A minibinder against a DinB family protein from Anaerolineales

The starting design was a helical minibinder of 83 residues. In the model, it laid its third helix along a helix near the C-terminal end of its target, a DinB family protein from Anaerolineales, with its second helix reaching in at one end. Nothing here was measured for binding, and every structure and outcome came from computational prediction.

The target sequence, possibly one domain of the full protein, was: MSIERAHKIVENYKFHTWLVRHILEGITHEESVLSLPFETNSMNWVVGHIVTNRSHALEAAGVDHGWQNEVRELYHTGTPSIKPGDKAVRLETLLNYLDESARLLQDALENVSEEWLGENFANYRGEKTREAHLNGFHWHEGFHIGQLEIFKDFVLTIRKS

The starting binder was: MDLEKIDVSSEEDVDALIDYLKEEIELSKNSEDPEYNLSILQYVINKILRRAIEEGTKENTLKVIKFGLDLREEYYEFVEKKR

The predicted pose of the binder on its target:
């Protein structure tokens, strides 16, 4: 039986997963790598960055996710944006990683104690409780989801012209 | 400025809108509740963007898209500094 705080974390990540798929419904991979006519990241990069951050969230939840480093190498903070012709993970594959991450997180948090959530975990964002890491990654992800809404508007603009 | 009367197909109207919103952003950053006031501006921009996609020019719509992304960065920076 999960504690209420763990259940809320799982539900927050499940909602974000649903929201990303909802925003991107009907969007093709080729559209996700389109370059905007000003300096910013592409849609594909932002989705890949969300997936990369999910891999760090899973580690803070004690999950050995087994994902290949290729996603992290393409999409971690500081990497160049993805443009047409660049090496990229296909959009549907990135979305499948999001689905899997939510399922893995749900399984990992199903039977945890408050003590376990309060344990310190160290990663590139510093030493914080597991709960603080998970909530922090969720907050940061919300910012990127807001960017995806505007990138969808860009795709719709291109389709109409 | 009356946002309902903005002609999203007019380059002059959209340029004036963006200038107006830039000023509103600076006022919001210096207000008593910058996070809330910036979030209201995000809502305003989203409404204008939906009209621009339907009725505007590609060039005008791209200007509004850029502005929307810039404002979202400013909102994030304000909230991140307080966390």
């Amino acid at each position: 039986m999960s504690i209420e705080r763990a259940h809320k974390i799982v539900e927050n990540y499940k909602f974000h997963t649903w929201l990303v798929r909802h925003i991107l419904e009907g969007i093709t991979h080729e559209e996700s790598v389109l370059s905007l006519p000003f300096e910013t990241n592409s849609m594909n990069w932002v989705v890949g960055h969300i997936v990369t951050n999910r891999s760090h969230a899973l580690e803070a939840a004690g999950v050995d996710h087994g994902w290949q480093n290729e996603v992290r190498e393409l999409y971690h903070t500081g990497t160049p944006s993805i443009k047409p012709g660049d090496k990229a993970v296909r959009l549907e594959t990135l979305l499948n990683y999001l689905d899997e991450s939510a399922r893995l997180l749900q399984d990992a948090l199903e039977n945890v104690s408050e003590e376990w959530l309060g344990e310190n975990f160290a990663n590139y964002r510093g030493e914080k409780t597991r709960e603080a890491h998970l909530n922090g990654f969720h907050w940061h992800e919300g910012f990127h989801i807001g960017q995806l809404e505007i990138f969808k508007d860009f795709v719709l603009t291109i389709r109409k012209s | 400025m009356d946002l309902e009367k903005i002609d999203v197909s007019s380059e002059e109207d959209v340029d004036a809108l963006i200038d107006y919103l830039k000023e509103e952003i600076e006022l919001s950053k210096n207000s008593e509740d910058p996070e809330y006031n910036l979030s209201i501006l995000q809502y305003v921009i989203n409404k204008i963007l939906r009209r621009a996609i339907e009725e505007g020019t590609k060039e005008n719509t791209l200007k509004v898209i850029k502005f929307g992304l810039d404002l979202r960065e400013e909102y994030y920076e304000f909230v991140e500094k307080k966390r």

Along the binder's third helix, Leu62, Ile65 and Leu69 covered a hydrophobic patch formed by the target's Pro37, Phe38, Ile150, Phe151 and Phe154. Farther along, the binder's Arg72 lay over the target's Gly146, Tyr76 met His140 and Phe143, and Val79 and Arg83 rested against Trp139. From the binder's second helix, Leu49 and Ile53 leaned on the target's Asp153, while Ile53 and Glu54 made backbone hydrogen bonds to its Lys160.

A script chose the edits. Each variant was built on the best design so far, which we will call the baseline, and compared with it. The edited residue always belonged to the binder.

We begin with proline in place of Glu54, at the end of the second helix. The modelled interaction got stronger. The backbone hydrogen bond to the target's Lys160 gave way to a glancing contact, and the binder's Lys58 left the target's Ser161, but its Ile65 gained a contact with the target's Asp153. Proline restricts the backbone, so it may have fixed the turn in a shape that seated the third helix better. This variant became the baseline.

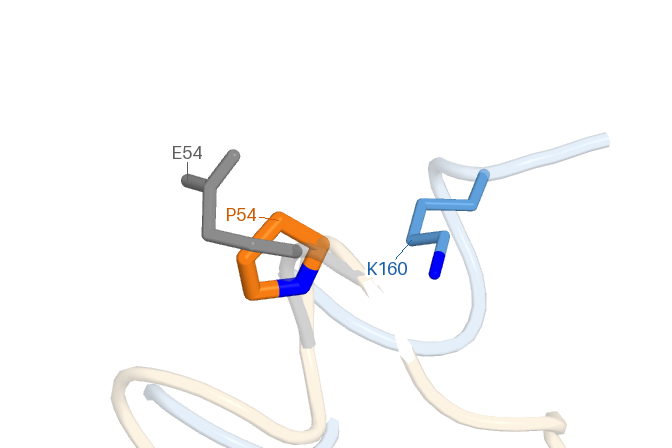
Proline in place of Glu54 near the target's Lys160, with the old side chain in gray, the new one in orange and target residues in blue. Only one of the repeated predictions is pictured each time, with dashes for its possible hydrogen bonds; a bond that most other predictions lack is treated as absent in the text.

Phenylalanine in place of Leu69, midway along the third helix, gave a large predicted loss. Leucine had nestled among the target's Phe38, Gln147, Ile150 and Phe151. The ring kept Phe38 and Ile150 and reached Thr40, but lost Gln147 and Phe151. Both side chains are hydrophobic, so the trouble was probably shape, with a flat ring unable to settle where the branched leucine had.

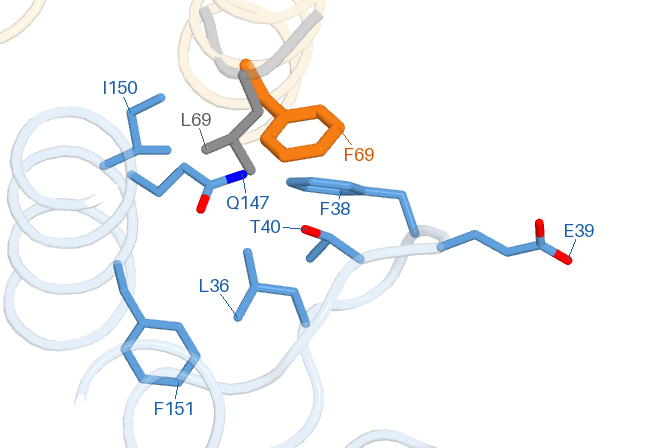
Phenylalanine in place of Leu69, with the target's Phe38, Thr40, Gln147, Ile150 and Phe151.

One turn back along that helix, phenylalanine in place of Ile65 was predicted to be strongly deleterious. Isoleucine had fitted against the target's Ile150, Asp153 and Phe154, and with the ring there, the model could not place the binder reliably. That left no new contacts to read, though crowding between the two helices was a reasonable guess.

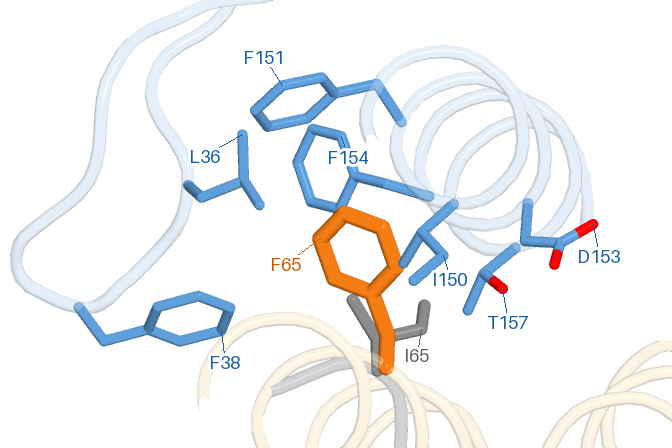
Phenylalanine in place of Ile65, overlaid on the baseline pose, with target residues including Phe38, Ile150, Asp153 and Phe154.

With alanine in place of Leu62, the binder was predicted to bind far more weakly. Leucine had bridged Pro37 in a target loop and Phe154 in the target helix, and the variant had no dependable docked arrangement. Presumably a lone methyl group could not span that gap or shield those nonpolar surfaces from water.

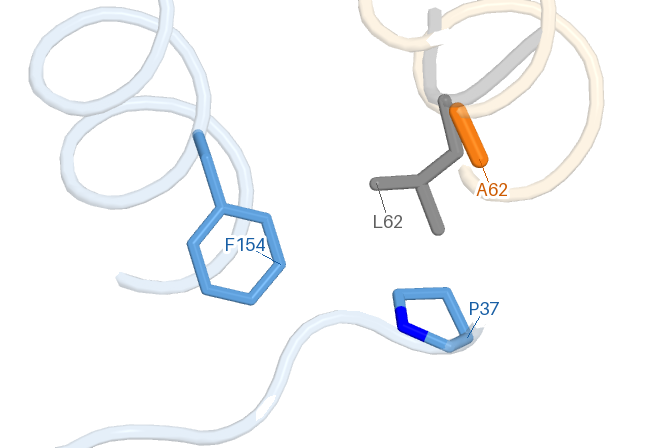
Alanine in place of Leu62, overlaid on the baseline pose, with the target's Pro37 and Phe154.

Near the far end of the third helix, asparagine in place of Val79 made the modelled interaction weaker. Both residues touched the target's Trp139, and the binder's Lys58 even gained a contact with the target's Thr157. The loss may therefore have reflected the quality of the contact, since a polar amide is a poorer cover for an indole ring than valine's methyl groups. Asparagine also tends to be unfavorable within helices.

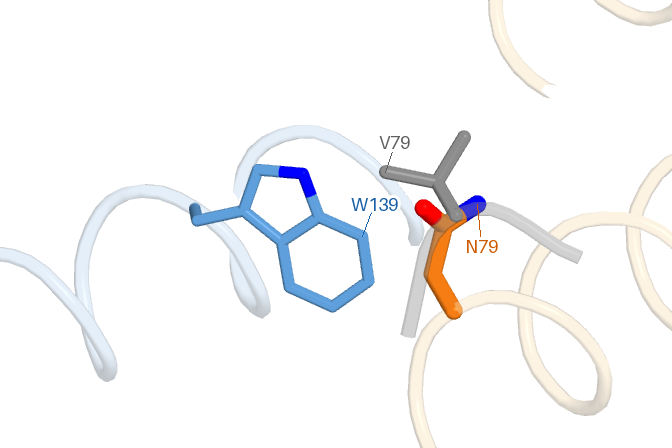
Asparagine in place of Val79, beside the target's Trp139.

Methionine in place of Arg72 was predicted to be neutral. Arginine had stretched over the target's Gly146 and Ile150. Methionine kept both and added Phe143 and Gln147, while the binder's Leu69 lost its hold on Gln147. The positive charge thus seemed dispensable, and the useful part was probably the long, flexible chain lying across the space that a glycine leaves open. The baseline kept arginine.

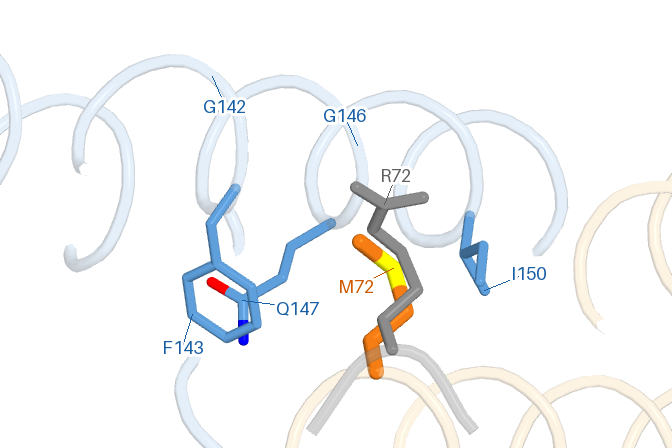
Methionine in place of Arg72, with the target's Gly142, Phe143, Gly146, Gln147 and Ile150.

Valine in place of the same Arg72 brought a large predicted loss. The contacts with the target's Gly146 and Ile150 could no longer be assessed, because the binder's placement became uncertain. Set beside methionine, this suggested that hydrophobicity alone was insufficient. Valine is short and branches right next to the backbone, so it likely lacked the reach and may also have strained the helix.

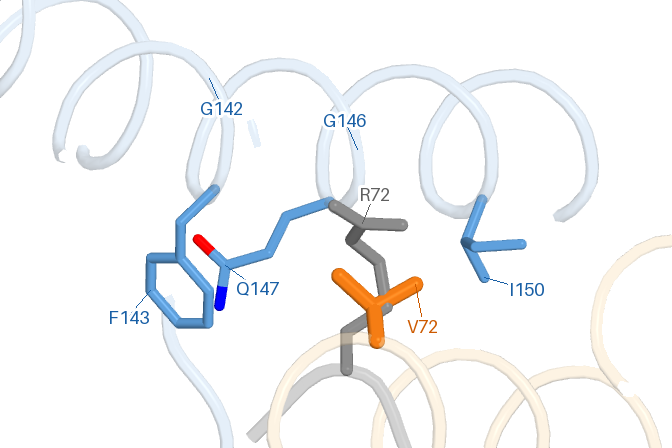
Valine in place of Arg72, with target residues including Phe143, Gly146 and Ile150.

Back at the end of the second helix, arginine in place of Pro54 made the modelled interaction much weaker. Either residue only grazed the target's Lys160, but the binder's Ile65 lost the contact with the target's Asp153 that had arrived with proline. This fitted the idea that proline helped by shaping the backbone. A positive charge near Lys160 may have added a penalty that the original glutamate did not carry.

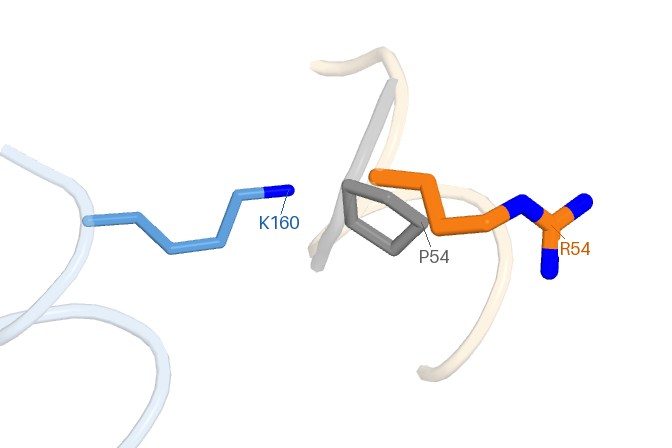
Arginine in place of Pro54, near the target's Lys160.

For tyrosine in place of Ile65, the prediction was a large loss. Where isoleucine had sat against the target's Ile150, Asp153 and Phe154, tyrosine left the model without a convincing complex. It offered a hydroxyl group, yet shared the fate of phenylalanine, which pointed to the bulk of the ring as the likely problem.

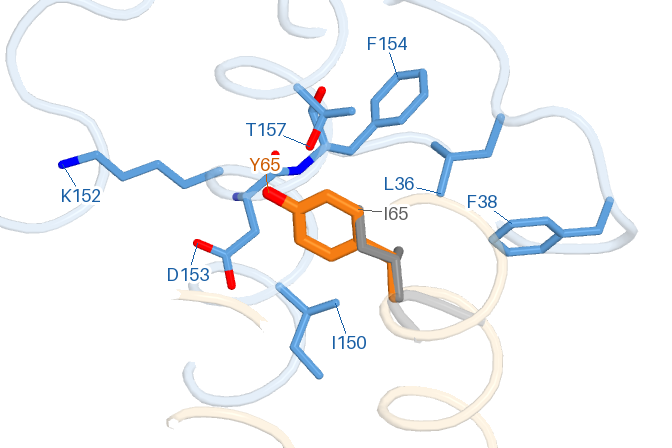
Tyrosine in place of Ile65, overlaid on the baseline pose, with target residues including Phe38, Ile150, Asp153 and Phe154.

Lysine in place of Arg50, in the second helix, was predicted to be beneficial. Neither residue made a consistent contact with the target, and both carry a positive charge, so the contacts did not explain the gain. An effect within the binder itself was possible. Lys50 joined Pro54 in the baseline.

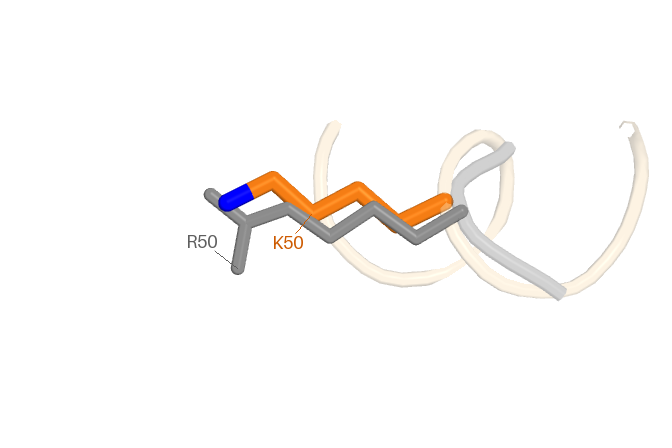
Lysine in place of Arg50, with no target residue near enough to be drawn.

Next door, tyrosine in place of Leu49 was predicted to weaken binding greatly. Leucine had rested against the target's Asp153, and the variant could not be docked with any certainty. Although a tyrosine can hydrogen bond to an aspartate, it needs room and the proper angle, and its ring may simply have been too large for this spot.

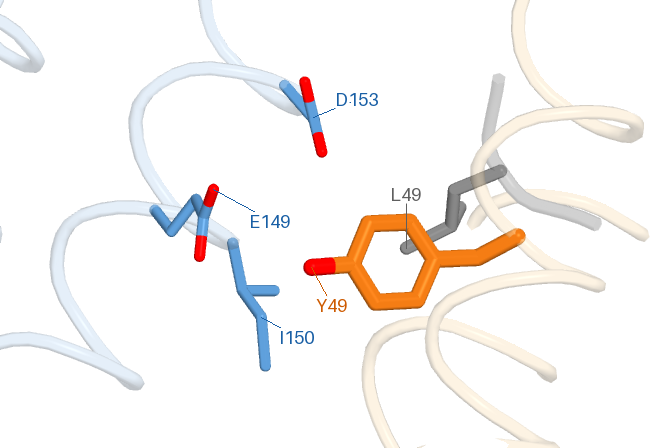
Tyrosine in place of Leu49, overlaid on the baseline pose, with the target's Glu149, Ile150 and Asp153.

Histidine in place of Leu69 was predicted to be deleterious. Like phenylalanine, it kept the target's Phe38 and Ile150 and traded Gln147 and Phe151 for Thr40. Its neighbors shifted as well. The binder's Leu62 moved from the target's Pro37 toward Thr157, Ile65 moved from Ile150 toward Phe38, and Leu49 let go of Asp153. Rings of quite different polarity had now missed the same target residues, strengthening the inference that leucine's shape mattered.

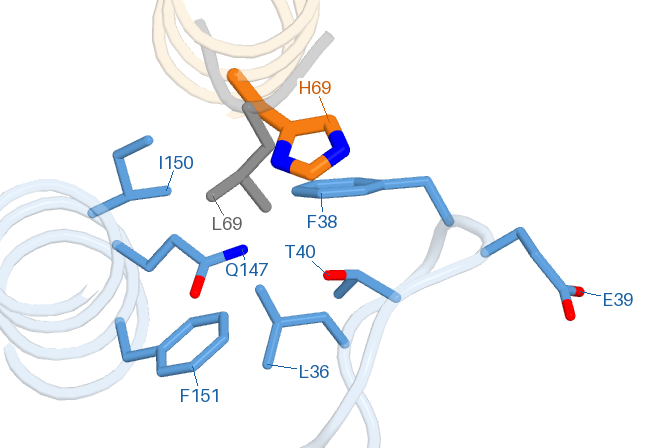
Histidine in place of Leu69, with the target's Phe38, Thr40, Gln147, Ile150 and Phe151.

Arginine in place of Glu73, on the third helix, left the modelled interaction essentially unchanged. Glutamate had only brushed the target's Phe143, and arginine brushed both that residue and Thr40. Tolerance of a reversed charge suggested a position at the rim, facing mostly water. Glutamate stayed.

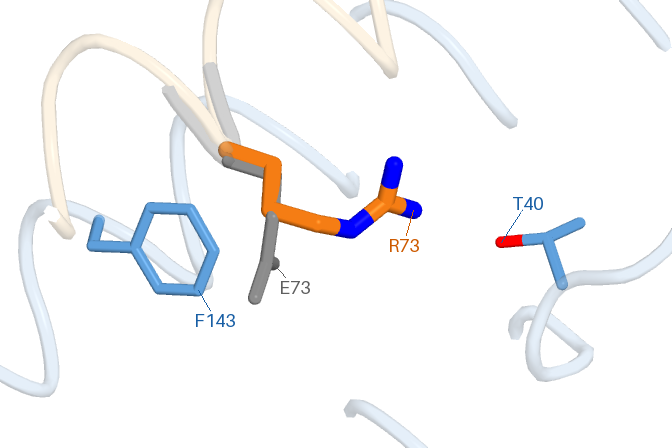
Arginine in place of Glu73, with the target's Thr40 and Phe143.

Histidine in place of Gly68 produced neither a predicted gain nor a loss. Glycine had scarcely reached the target's Ile150, whereas histidine lay against it, and the binder's Ala52 gained a backbone hydrogen bond to the target's Lys160. However, the binder's Ile65 lost its own contact with Ile150, so the changes may have cancelled out. The edit was not carried forward.

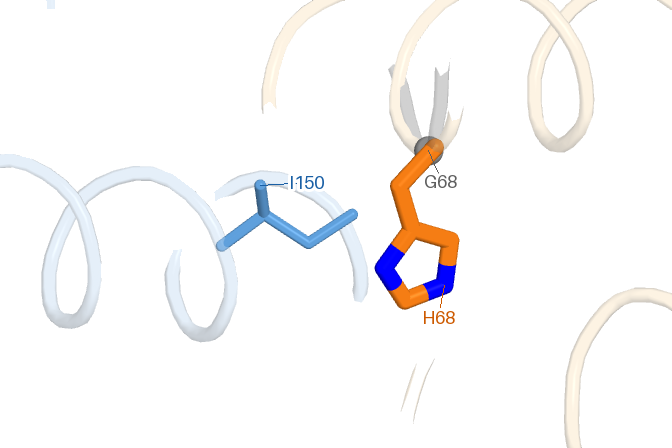
Histidine in place of Gly68, beside the target's Ile150.

With valine in place of Ile53, in the second helix, the binder was predicted to bind more tightly. Valine preserved the contacts with the target's Asp153 and Leu156 and the backbone hydrogen bond to Lys160. What changed was that the binder's Leu49 now also reached the target's Ile150. Trimming one carbon may have let the second helix settle a little closer. Val53 entered the baseline.

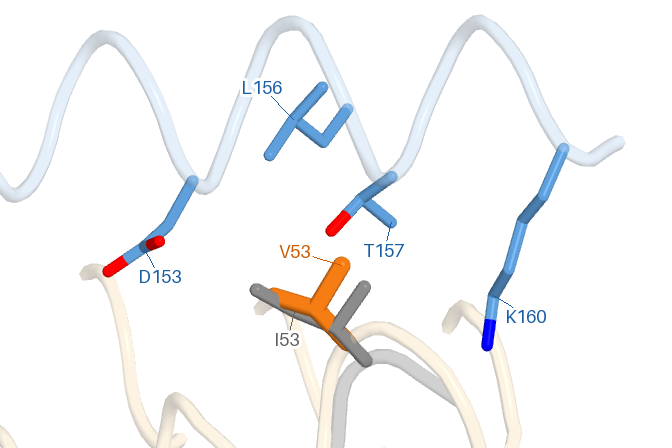
Valine in place of Ile53, with the target's Asp153, Leu156, Thr157 and Lys160.

Histidine in place of Tyr76, late in the third helix, came out neutral in the prediction. Like tyrosine, it lay against the target's Trp139, His140 and Phe143 and hydrogen bonded to His140. The binder's Arg72 also gained a hydrogen bond to the backbone of the target's Gly146, with no evident benefit. Either ring, with its polar group, seemed able to serve this aromatic corner, and tyrosine was retained.

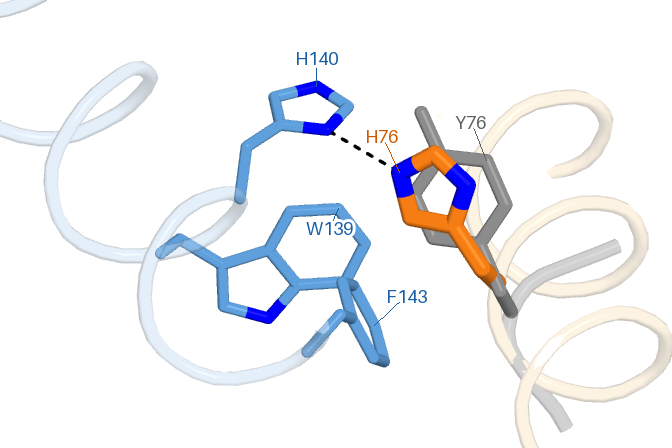
Histidine in place of Tyr76, with the target's Trp139, His140 and Phe143.

Glutamine in place of Glu73 made no appreciable difference to predicted binding. Glutamate had skimmed the target's Phe143 and Gln147, and glutamine skimmed only Phe143. With negative, positive and uncharged residues all faring alike, charge here appeared unimportant, and the baseline stood.

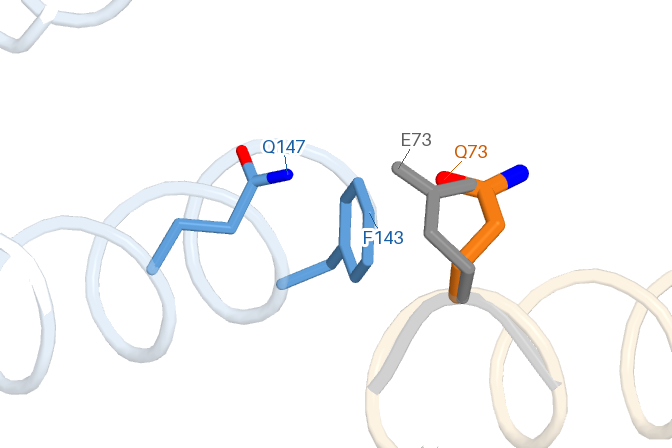
Glutamine in place of Glu73, with the target's Phe143 and Gln147.

The best design overall therefore carried lysine in place of Arg50, valine in place of Ile53 and proline in place of Glu54. It showed a large predicted gain over the start, and the model was confident of its interface. All three edits lay in the second helix, leaving the sequence of the third untouched.

Its sequence was: MDLEKIDVSSEEDVDALIDYLKEEIELSKNSEDPEYNLSILQYVINKILKRAVPEGTKENTLKVIKFGLDLREEYYEFVEKKR

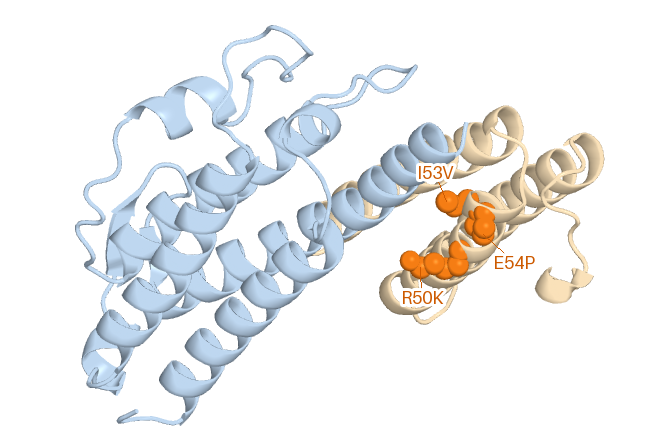
The whole final complex, with the target in pale blue, the binder in pale orange and the side chains that differ from the start as orange spheres.

So what did this target want from a binder? Above all, the predictions favored aliphatic side chains of moderate size along the third helix: Leu62 against the target's Pro37 and Phe154, Ile65 against Ile150, Asp153 and Phe154, and Leu69 among Phe38, Gln147, Ile150 and Phe151. They favored a long side chain, arginine or methionine, at binder position 72 over the target's Gly146. At position 76, tyrosine or histidine could hydrogen bond to the target's His140, and at 79, nonpolar valine was preferred against Trp139. In the second helix, they favored Leu49 and a compact Val53 beside the target's Asp153, followed by Pro54, with lysine at 50 for reasons that remained unclear. Binder positions 68 and 73 tolerated the edits tried. The predictions argued against aromatic rings at binder positions 49, 65 and 69, short side chains at 62 and 72, asparagine at 79 and arginine at 54.